# A minibinder on the sheet of a Kangiella DUF6916 protein

The target, a DUF6916 domain-containing protein from Kangiella (possibly one domain of it): MTTLNQDIFKNSLNTQFSIQHADDKTQLTLIECSNLTSENVPDYERFSLIFESSDALLSQATYTLEHPAMGNQDLFLVPIHGDEKCFQYEAVINRKIDAA

The starting design, an 84-residue minibinder: QKLTLAEVIRLIKKTFEEEQIEYIKNGKKDAELLFSTFTNLIRTFKIMSGGEETIEKKEIKEFLSRKKGKNGIYEKALEFLEKL

Folding the sequences together gives this model.
């Protein structure tokens, strides 16, 4: 069983995730995974994900993203960049690290 | 150097106000993109503080620097941060 940690996302850099809708699907590529964990809070893992898509702009919302390595994951995506070619979205993950 | 979360939020609000004016002047259709980015910054820095009232300036700087070129908010926020 794979937890939603930085390592699984880093291993999935430059791969595609999909959002499935009845009439459409949106393809997103994970292009960035960055650590946000503070020294002051070692019990939590915090990181930022950037997704890029050439499909139509998605409004800020929680979407179910499908990926072969992770299955279905609910991520809150916020559009942070857009131009003629693509839009980019950020998801920020805040996850408590379990003790061994 | 640590900054209070209130100082960081004030910086982000100032950044948004200046960038909103620039978006209007340039006729950009993506005013919602600017607003979504502003709210995401506040949310992200609250998460990065981990419930503390302060956050390390270097962590904020690293986050904003990674985002240069994506949105004017990040570049302007970085400019204001360096004055603190």
């Amino acid at each position: 069983m794979t937890t939603l940690n930085q390592d699984i996302f880093k291993n999935s850099l430059n791969t595609q995730f999909s959002i499935q809708h009845a009439d459409d699907k949106t393809q997103l590529t994970l292009i960035e995974c960055s650590n946000l964990t503070s020294e002051n809070v070692p019990d939590y893992e915090r990181f930022s994900l950037i997704f890029e898509s050439s499909d139509a702009l998605l409004s800020q919302a929680t979407y179910t993203l499908e990926h072969p390595a992770m299955g279905n994951q609910d991520l809150f995506l916020v559009p942070i960049h857009g131009d003629e070619k693509c839009f980019q979205y950020e998801a920020v993950i805040n996850r408590k690290i379990d003790a061994a | 150097q640590k900054l209070t979360l209130a100082e960081v939020i004030r910086l982000i609000k100032k950044t948004f106000e200046e960038e909103q004016i620039e978006y209007i002047k340039n006729g950009k259709k993506d005013a919602e993109l600017l607003f979504s980015t502003f709210t995401n910054l506040i949310r992200t820095f609250k998460i990065m503080s981990g419930g503390e009232e302060t956050i390390e300036k270097k962590e904020i700087k690293e986050f904003l620097s990674r985002k240069k070129g994506k949105n004017g908010i990040y570049e302007k926020a970085l400019e204001f941060l360096e004055k603190l």

The site is a face of the target's β-sheet and its bordering loops. Target F76, V78, P79, I80 and V92 form a hydrophobic stretch, with the acidic E90 alongside. Target L36 and R46 lie toward one end, and H81 and the L57 to Q60 loop toward the other. The binder covers this surface with its second and third helices and the loop that follows them.

All structures and effects on binding described here are computed, and none has been measured. Each candidate is built on, and compared with, the best design so far, called the template.

## Helix 2 and the loop beside target H81

The first candidate, S36A/G50N, is predicted to be damaging. In helix 2, binder S36 packs on target P79 and hydrogen-bonds to its backbone, and alanine keeps only the packing. Binder G50, a loop residue that grazes target R46, becomes an asparagine resting on target Y44. The backbone hydrogen bond to target R46 shifts from binder I47 to M48, and binder E59 gains a salt bridge to the same arginine. These mixed changes do not show which edit is responsible, and neither is kept.

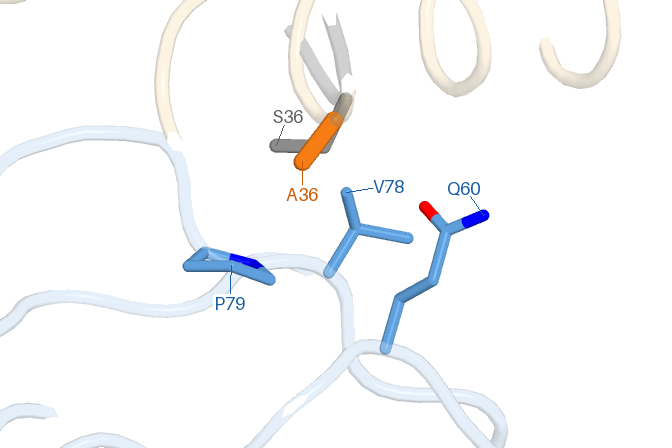
S36A near target Q60, V78 and P79, with the old side chain in gray, the new one in orange and target residues in blue. Each close-up shows one of several predicted models, with close polar atoms joined by dashes; the text counts only contacts that most of the models share.

K70R is predicted to be advantageous. In the loop after helix 3, binder K70 packs on target H81, makes a backbone hydrogen bond to it and hydrogen-bonds to target Q88. Arginine retains all of this while adding a salt bridge to target E32 and packing on target I50. Its longer reach and broad guanidinium group probably let it serve the acid and the neighboring side chains at once. This candidate becomes the template.

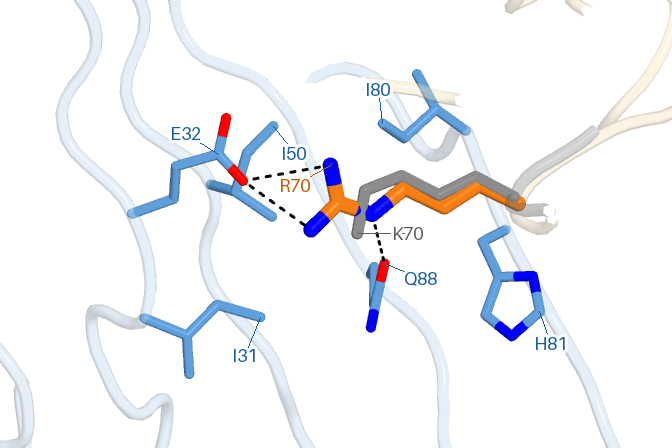
K70R among target E32, I50, H81 and Q88.

For R70Y, the prediction is severely damaging, and the binder can no longer be placed with confidence. Tyrosine can pack and donate a hydrogen bond, but it cannot replace the salt bridge to target E32. Since lysine also supports a bound model, the position seems to prefer a long, flexible, positive side chain to a rigid ring.

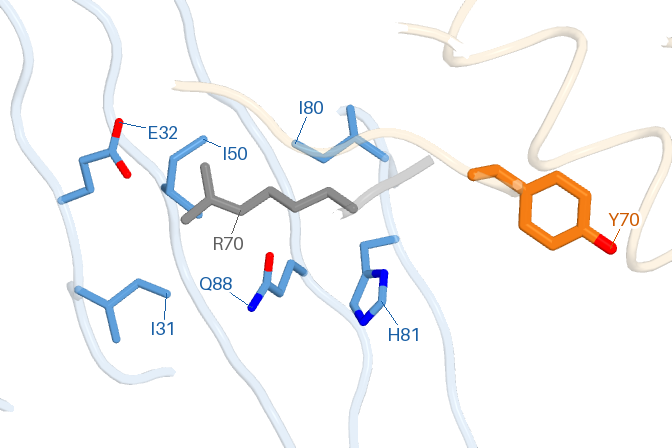
R70Y laid onto the earlier design's pose, near target E32, I50, H81 and Q88.

## Across the middle of the sheet

N40W/G69M is predicted to be highly damaging and yields no reliable complex. Binder N40, in helix 2, lies on target V78 and hydrogen-bonds to target E90, while the loop residue G69 only brushes target H81. Tryptophan may be too large for the first site, and methionine may restrict a loop that relies on glycine's flexibility. Either could account for the result.

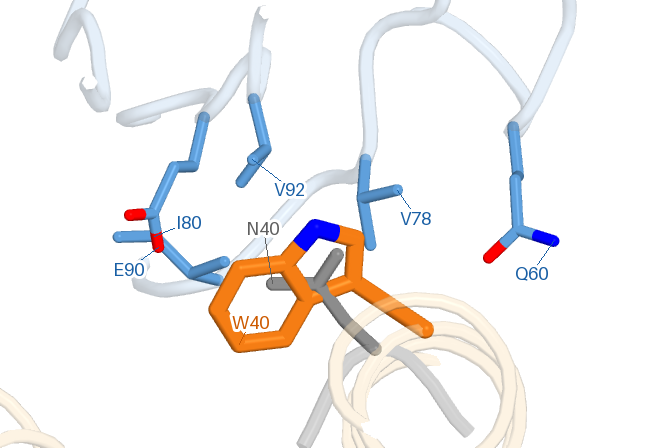
N40W beside target V78, I80, E90 and V92.

The pair T37L/R70I is also predicted to be very damaging, with no trustworthy pose. Binder T37 sits in helix 2, in marginal contact with target P79 and I80, where leucine adds bulk and removes a hydroxyl. Isoleucine at 70 gives up the side-chain chemistry that engages target E32 and Q88. That loss would fit the tyrosine result, although T37L may contribute too.

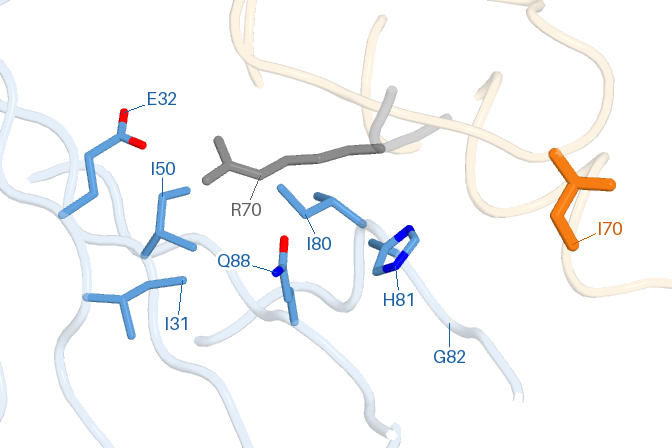
R70I superimposed on the earlier design's pose, with target E32, I50, H81 and Q88.

S36Y is predicted to be tolerated, leaving binding about the same. Tyrosine loses the serine's hydrogen bond to the target P79 backbone, but still packs on that proline and reaches target Q60. Binder E32 also loses its hydrogen bond to target S59. The bond from position 36 is evidently dispensable here, perhaps because the ring's packing compensates. The template keeps serine.

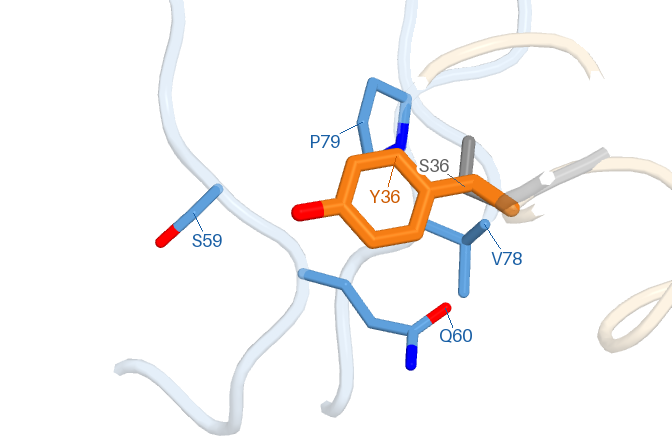
S36Y next to target S59, Q60 and P79.

With I47D/G50W, the predicted effect is strongly damaging, and no dependable binding mode emerges. Binder I47, near the end of helix 2, packs on target R46, V92 and N94 and makes a backbone hydrogen bond to R46. Aspartate might in principle pair with that arginine, but it removes the hydrophobic surface. Tryptophan meanwhile puts a large ring where binder G50 just skirts target V41 and R46. The two effects cannot be separated.

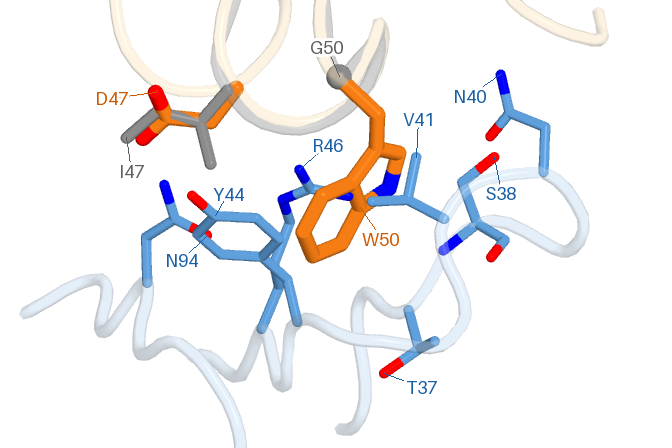
I47D and G50W placed on the earlier design's pose, near target V41, Y44, R46 and N94.

N40A alone is predicted to be severely damaging, leaving the binder without a well-defined position. Alanine cannot hydrogen-bond to target E90 and offers less surface to target V78. Because it is too small to clash, the likely cause is the loss of the asparagine's own interactions in the middle of the interface.

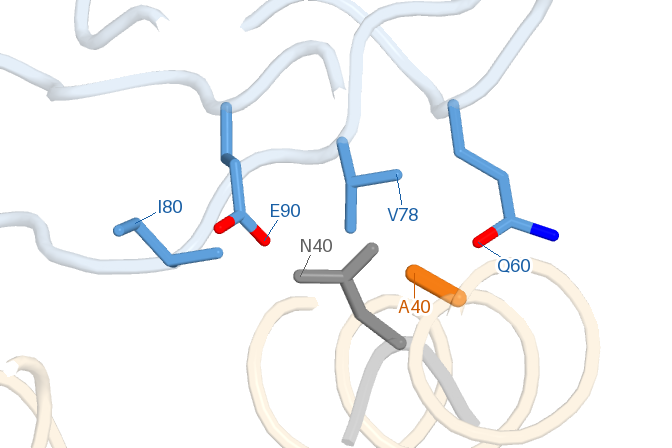
N40A facing target V78, I80 and E90.

## Around target L36 and E90

M48G/F63N is predicted to be heavily damaging, and the complex is no longer modelled convincingly. Binder M48 in helix 2 and F63 in helix 3 both pack on target L36, with F63 also lying against target E90. Glycine and asparagine strip most of that nonpolar cover from the leucine, and glycine may also loosen the helix. The patch probably matters, though neither residue's share is known.

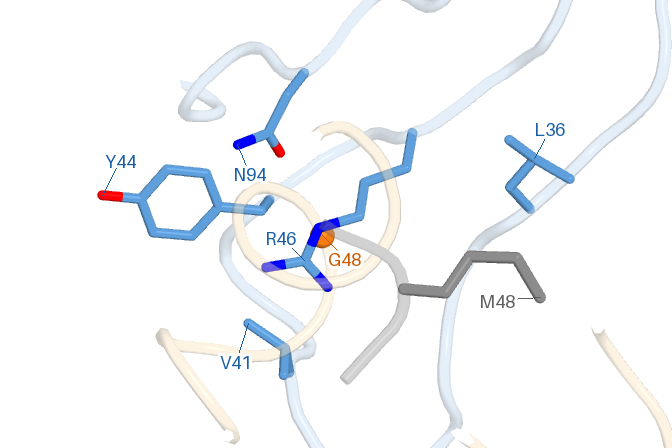
M48G mapped onto the earlier design's pose, near target L36, V41 and R46.

The prediction for F63R/R70L is likewise very damaging, without a credible bound pose. Arginine at binder position 63 could complement target E90, but it replaces the ring that covers target L36. Leucine at 70 removes the charge facing target E32. Each edit disturbs an established contact, so the blame remains undivided.

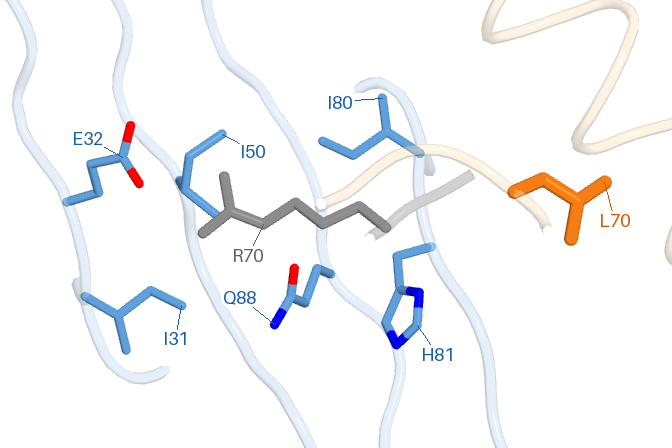
R70L overlaid on the earlier design's pose, among target E32, I50, H81 and Q88.

N40I/K67H is predicted to be greatly damaging, and the binder's placement becomes uncertain. Both positions engage target E90: binder N40 through a hydrogen bond, and binder K67, which also packs on target I80 from helix 3, through a salt bridge. Isoleucine has no side-chain donor, and histidine is shorter than lysine and mostly neutral. Weakening both links to the glutamate is a plausible explanation, but the pair does not isolate either.

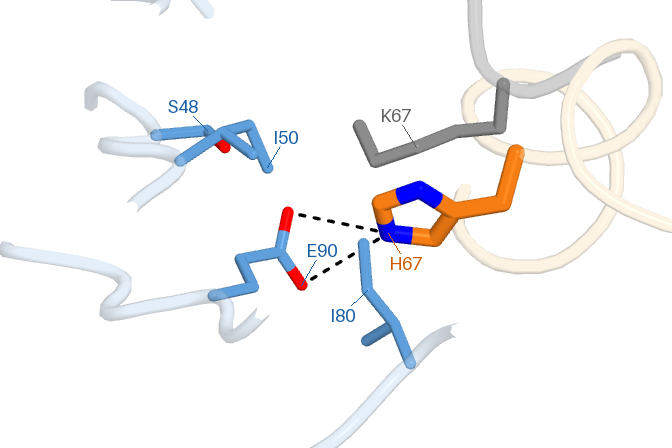
K67H near target S48, I50, I80 and E90.

## The two ends of helix 2

E32F/M48F is predicted to be advantageous. Binder F32 trades the glutamate's hydrogen bond to target S59 for packing on target L57, P79 and F87. At the far end, binder F48 keeps the contact with target L36 and also lies against target R46.

Neighboring contacts adjust as well. Binder L33 reaches target I80, and binder T39 meets target Q60 and F76. Binder I47 loses target V92 and its backbone bond to target R46, and binder R66 stops packing on target S34. Better burial of nonpolar surface probably explains the gain, though neither ring can be credited alone. Both edits enter the template.

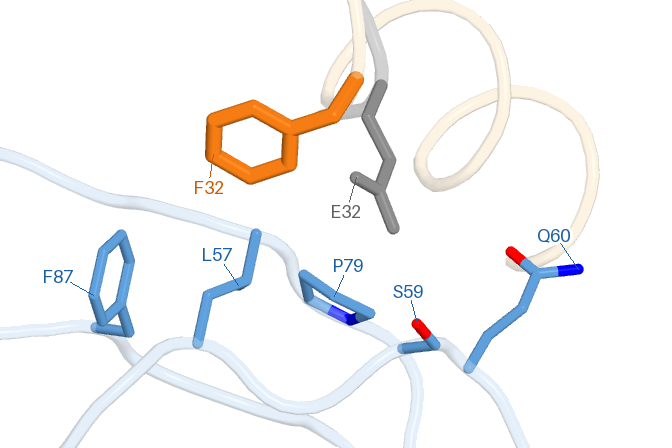
E32F with target L57, S59, P79 and F87.

F35L/E59V is predicted to be strongly damaging. Binder F35 packs on target Q60, which the smaller leucine hardly reaches. In helix 3, binder E59 hydrogen-bonds to target S38 and forms a salt bridge with target R46, whereas valine makes no lasting contact. Binder F48 gains a backbone hydrogen bond to target R46, but binder I47 no longer packs on it. The lost polar contacts are an obvious suspect, although the lost ring may matter too.

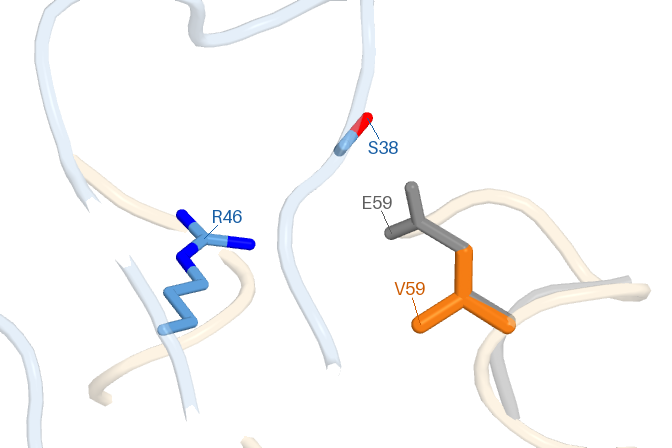
E59V opposite target S38 and R46.

For D30K/L33I, the predicted effect is advantageous. Binder D30 has no stable partner on the target, but lysine hydrogen-bonds to the backbone of target G82. Binder I33 keeps the leucine's packing on target I80 and H81 and extends it to L57, P79 and F87.

Binder F32 gives up target P79 and F87 and now rests on target L57 and S59, while binder K29 also settles on L57. The hydrogen bond to the target P79 backbone passes from binder S36 to T37. The start of the helix seems to seat more snugly, though the credit belongs to the pair. Both edits are carried forward.

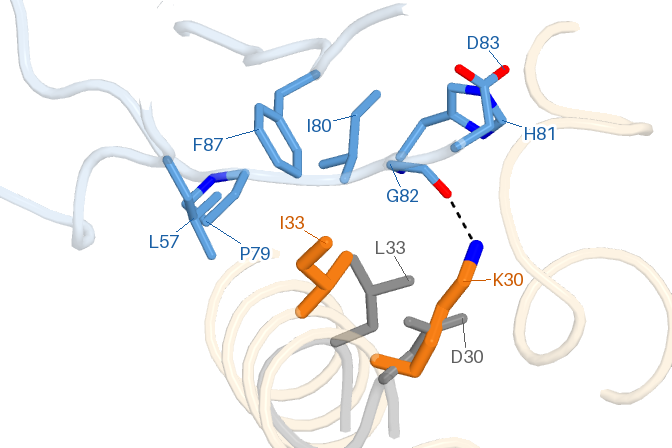
D30K and L33I beside target L57, P79, I80, H81, G82 and F87.

## Target E90 and its surroundings

On its own, K67H is predicted to be tolerated, with no clear change. Histidine replaces the salt bridge to target E90 with a hydrogen bond and packing, and it drops the contact with target I80. Binder T37 also loses its bond to the target P79 backbone. In this template, a hydrogen-bonding partner for the glutamate seems to serve about as well as a full charge. Lysine stays.

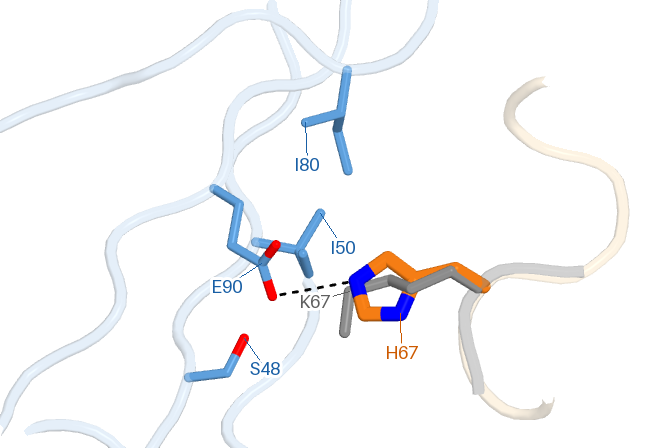
K67H with target I80 and E90.

I55V/K67H is predicted to be severely damaging and gives no reliable pose. Binder I55 lies in a strand and has no persistent target contact, so the interface does not explain the result. Since K67H alone is tolerated on the same template, the cause appears to be I55V or the combination, perhaps through looser packing within the binder.

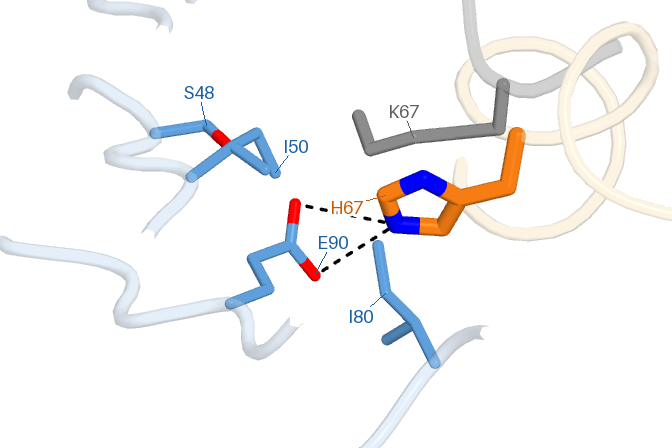
K67H, from the I55V/K67H candidate, near target I80 and E90.

N40H is predicted to be tolerated, with neither gain nor loss. Histidine preserves the packing on target V78 and the hydrogen bond to target E90, and it also packs on that glutamate. Set beside the candidates carrying alanine, isoleucine or tryptophan, this suggests a need for a moderately sized hydrogen-bond donor. The template retains asparagine.

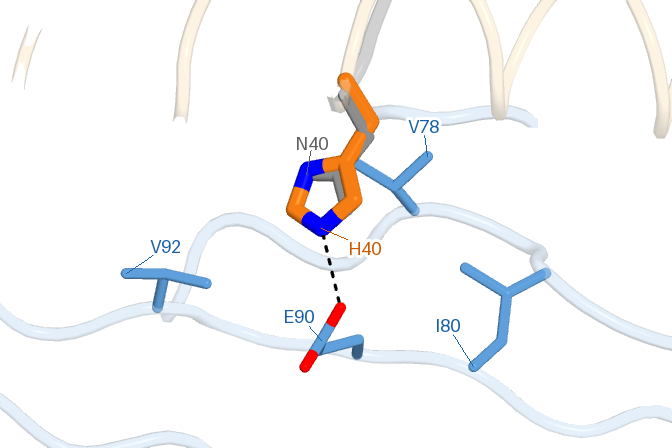
N40H against target V78, I80, E90 and V92.

The prediction for F63W is highly damaging. Tryptophan keeps the phenylalanine's packing on target L36 and E90 and even adds a hydrogen bond to E90. Elsewhere, binder F32, T39 and I47 gain contacts with target P79, Q60 and V92, respectively. However, binder K29 and I33 both lose target L57, and I33 also loses target I80. The larger ring may shift the binder enough to unseat the start of helix 2, although the contacts only partly explain so large a penalty.

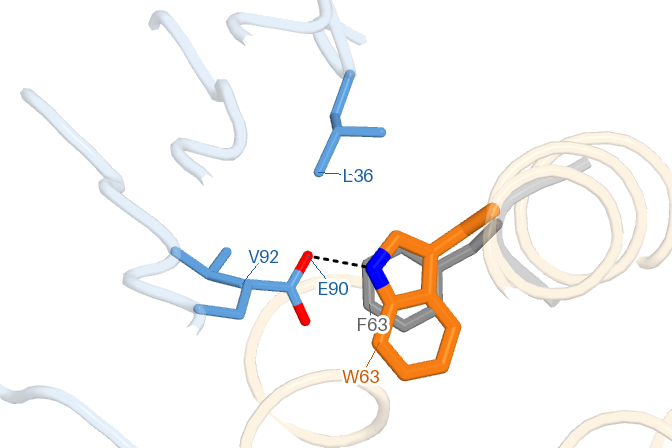
F63W near target L36, E90 and V92.

K29I/K67H is predicted to be very damaging. Binder K29 packs on target L57, while the shorter, branched isoleucine only grazes L57 and F87. Binder H67 again hydrogen-bonds to target E90 and packs on it. Binder T37 loses its bond to the target P79 backbone, as with K67H alone, but now binder K30 also loses target G82. That comparison points to K29I, by itself or in combination, as unsettling this end of the helix.

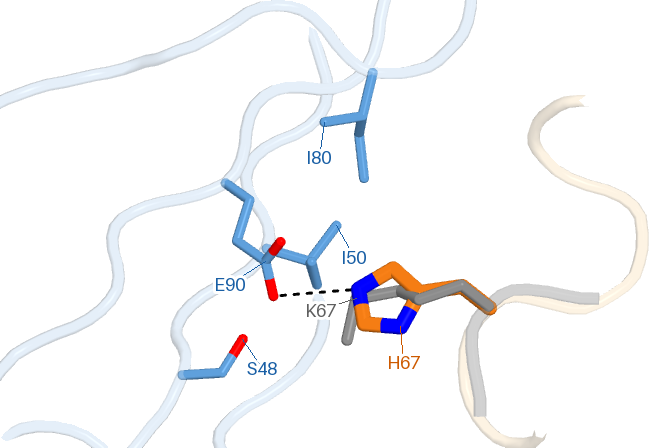
K67H, from the K29I/K67H candidate, beside target I80 and E90.

## The complex as a whole

The best design carries D30K, E32F, L33I, M48F and K70R. It is predicted to bind far better than the starting design, and its interface is modelled with confidence.

Its sequence is: QKLTLAEVIRLIKKTFEEEQIEYIKNGKKKAFILFSTFTNLIRTFKIFSGGEETIEKKEIKEFLSRKKGRNGIYEKALEFLEKL

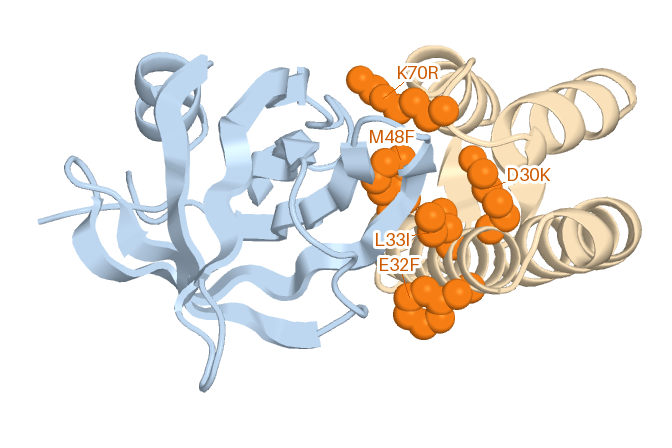
The whole final complex, with the target in pale blue, the binder in pale orange and the side chains that differ from the start as orange spheres.

## What this target wants from a binder

The predictions favor a polar center with hydrophobic packing on either side. Target E90 is best met by a modestly sized donor at binder position 40, asparagine or histidine, supported by lysine or histidine at 67. At binder position 70, arginine is the preferred side chain, bridging to target E32 while contacting I50, H81 and Q88.

On one side, the favored arrangement puts binder K29, F32 and I33 around target L57, with I33 extending to P79 and F87 and binder K30 reaching the target G82 backbone. On the other, binder F48 and F63 cover target L36, while binder I47 and E59 engage target R46. Much of this support comes from paired edits, so it applies to the groups more firmly than to single residues. Binder position 36 has room for serine or tyrosine.

The predictions argue against removing the donor at 40, placing an aromatic or aliphatic side chain at 70, or enlarging F63 to tryptophan. They also counsel caution in stripping the nonpolar cover from target L36 or the acid facing target R46. An added hydrogen bond is no assurance of a predicted gain, and even a conservative edit away from the interface needs checking in the context of the whole binder.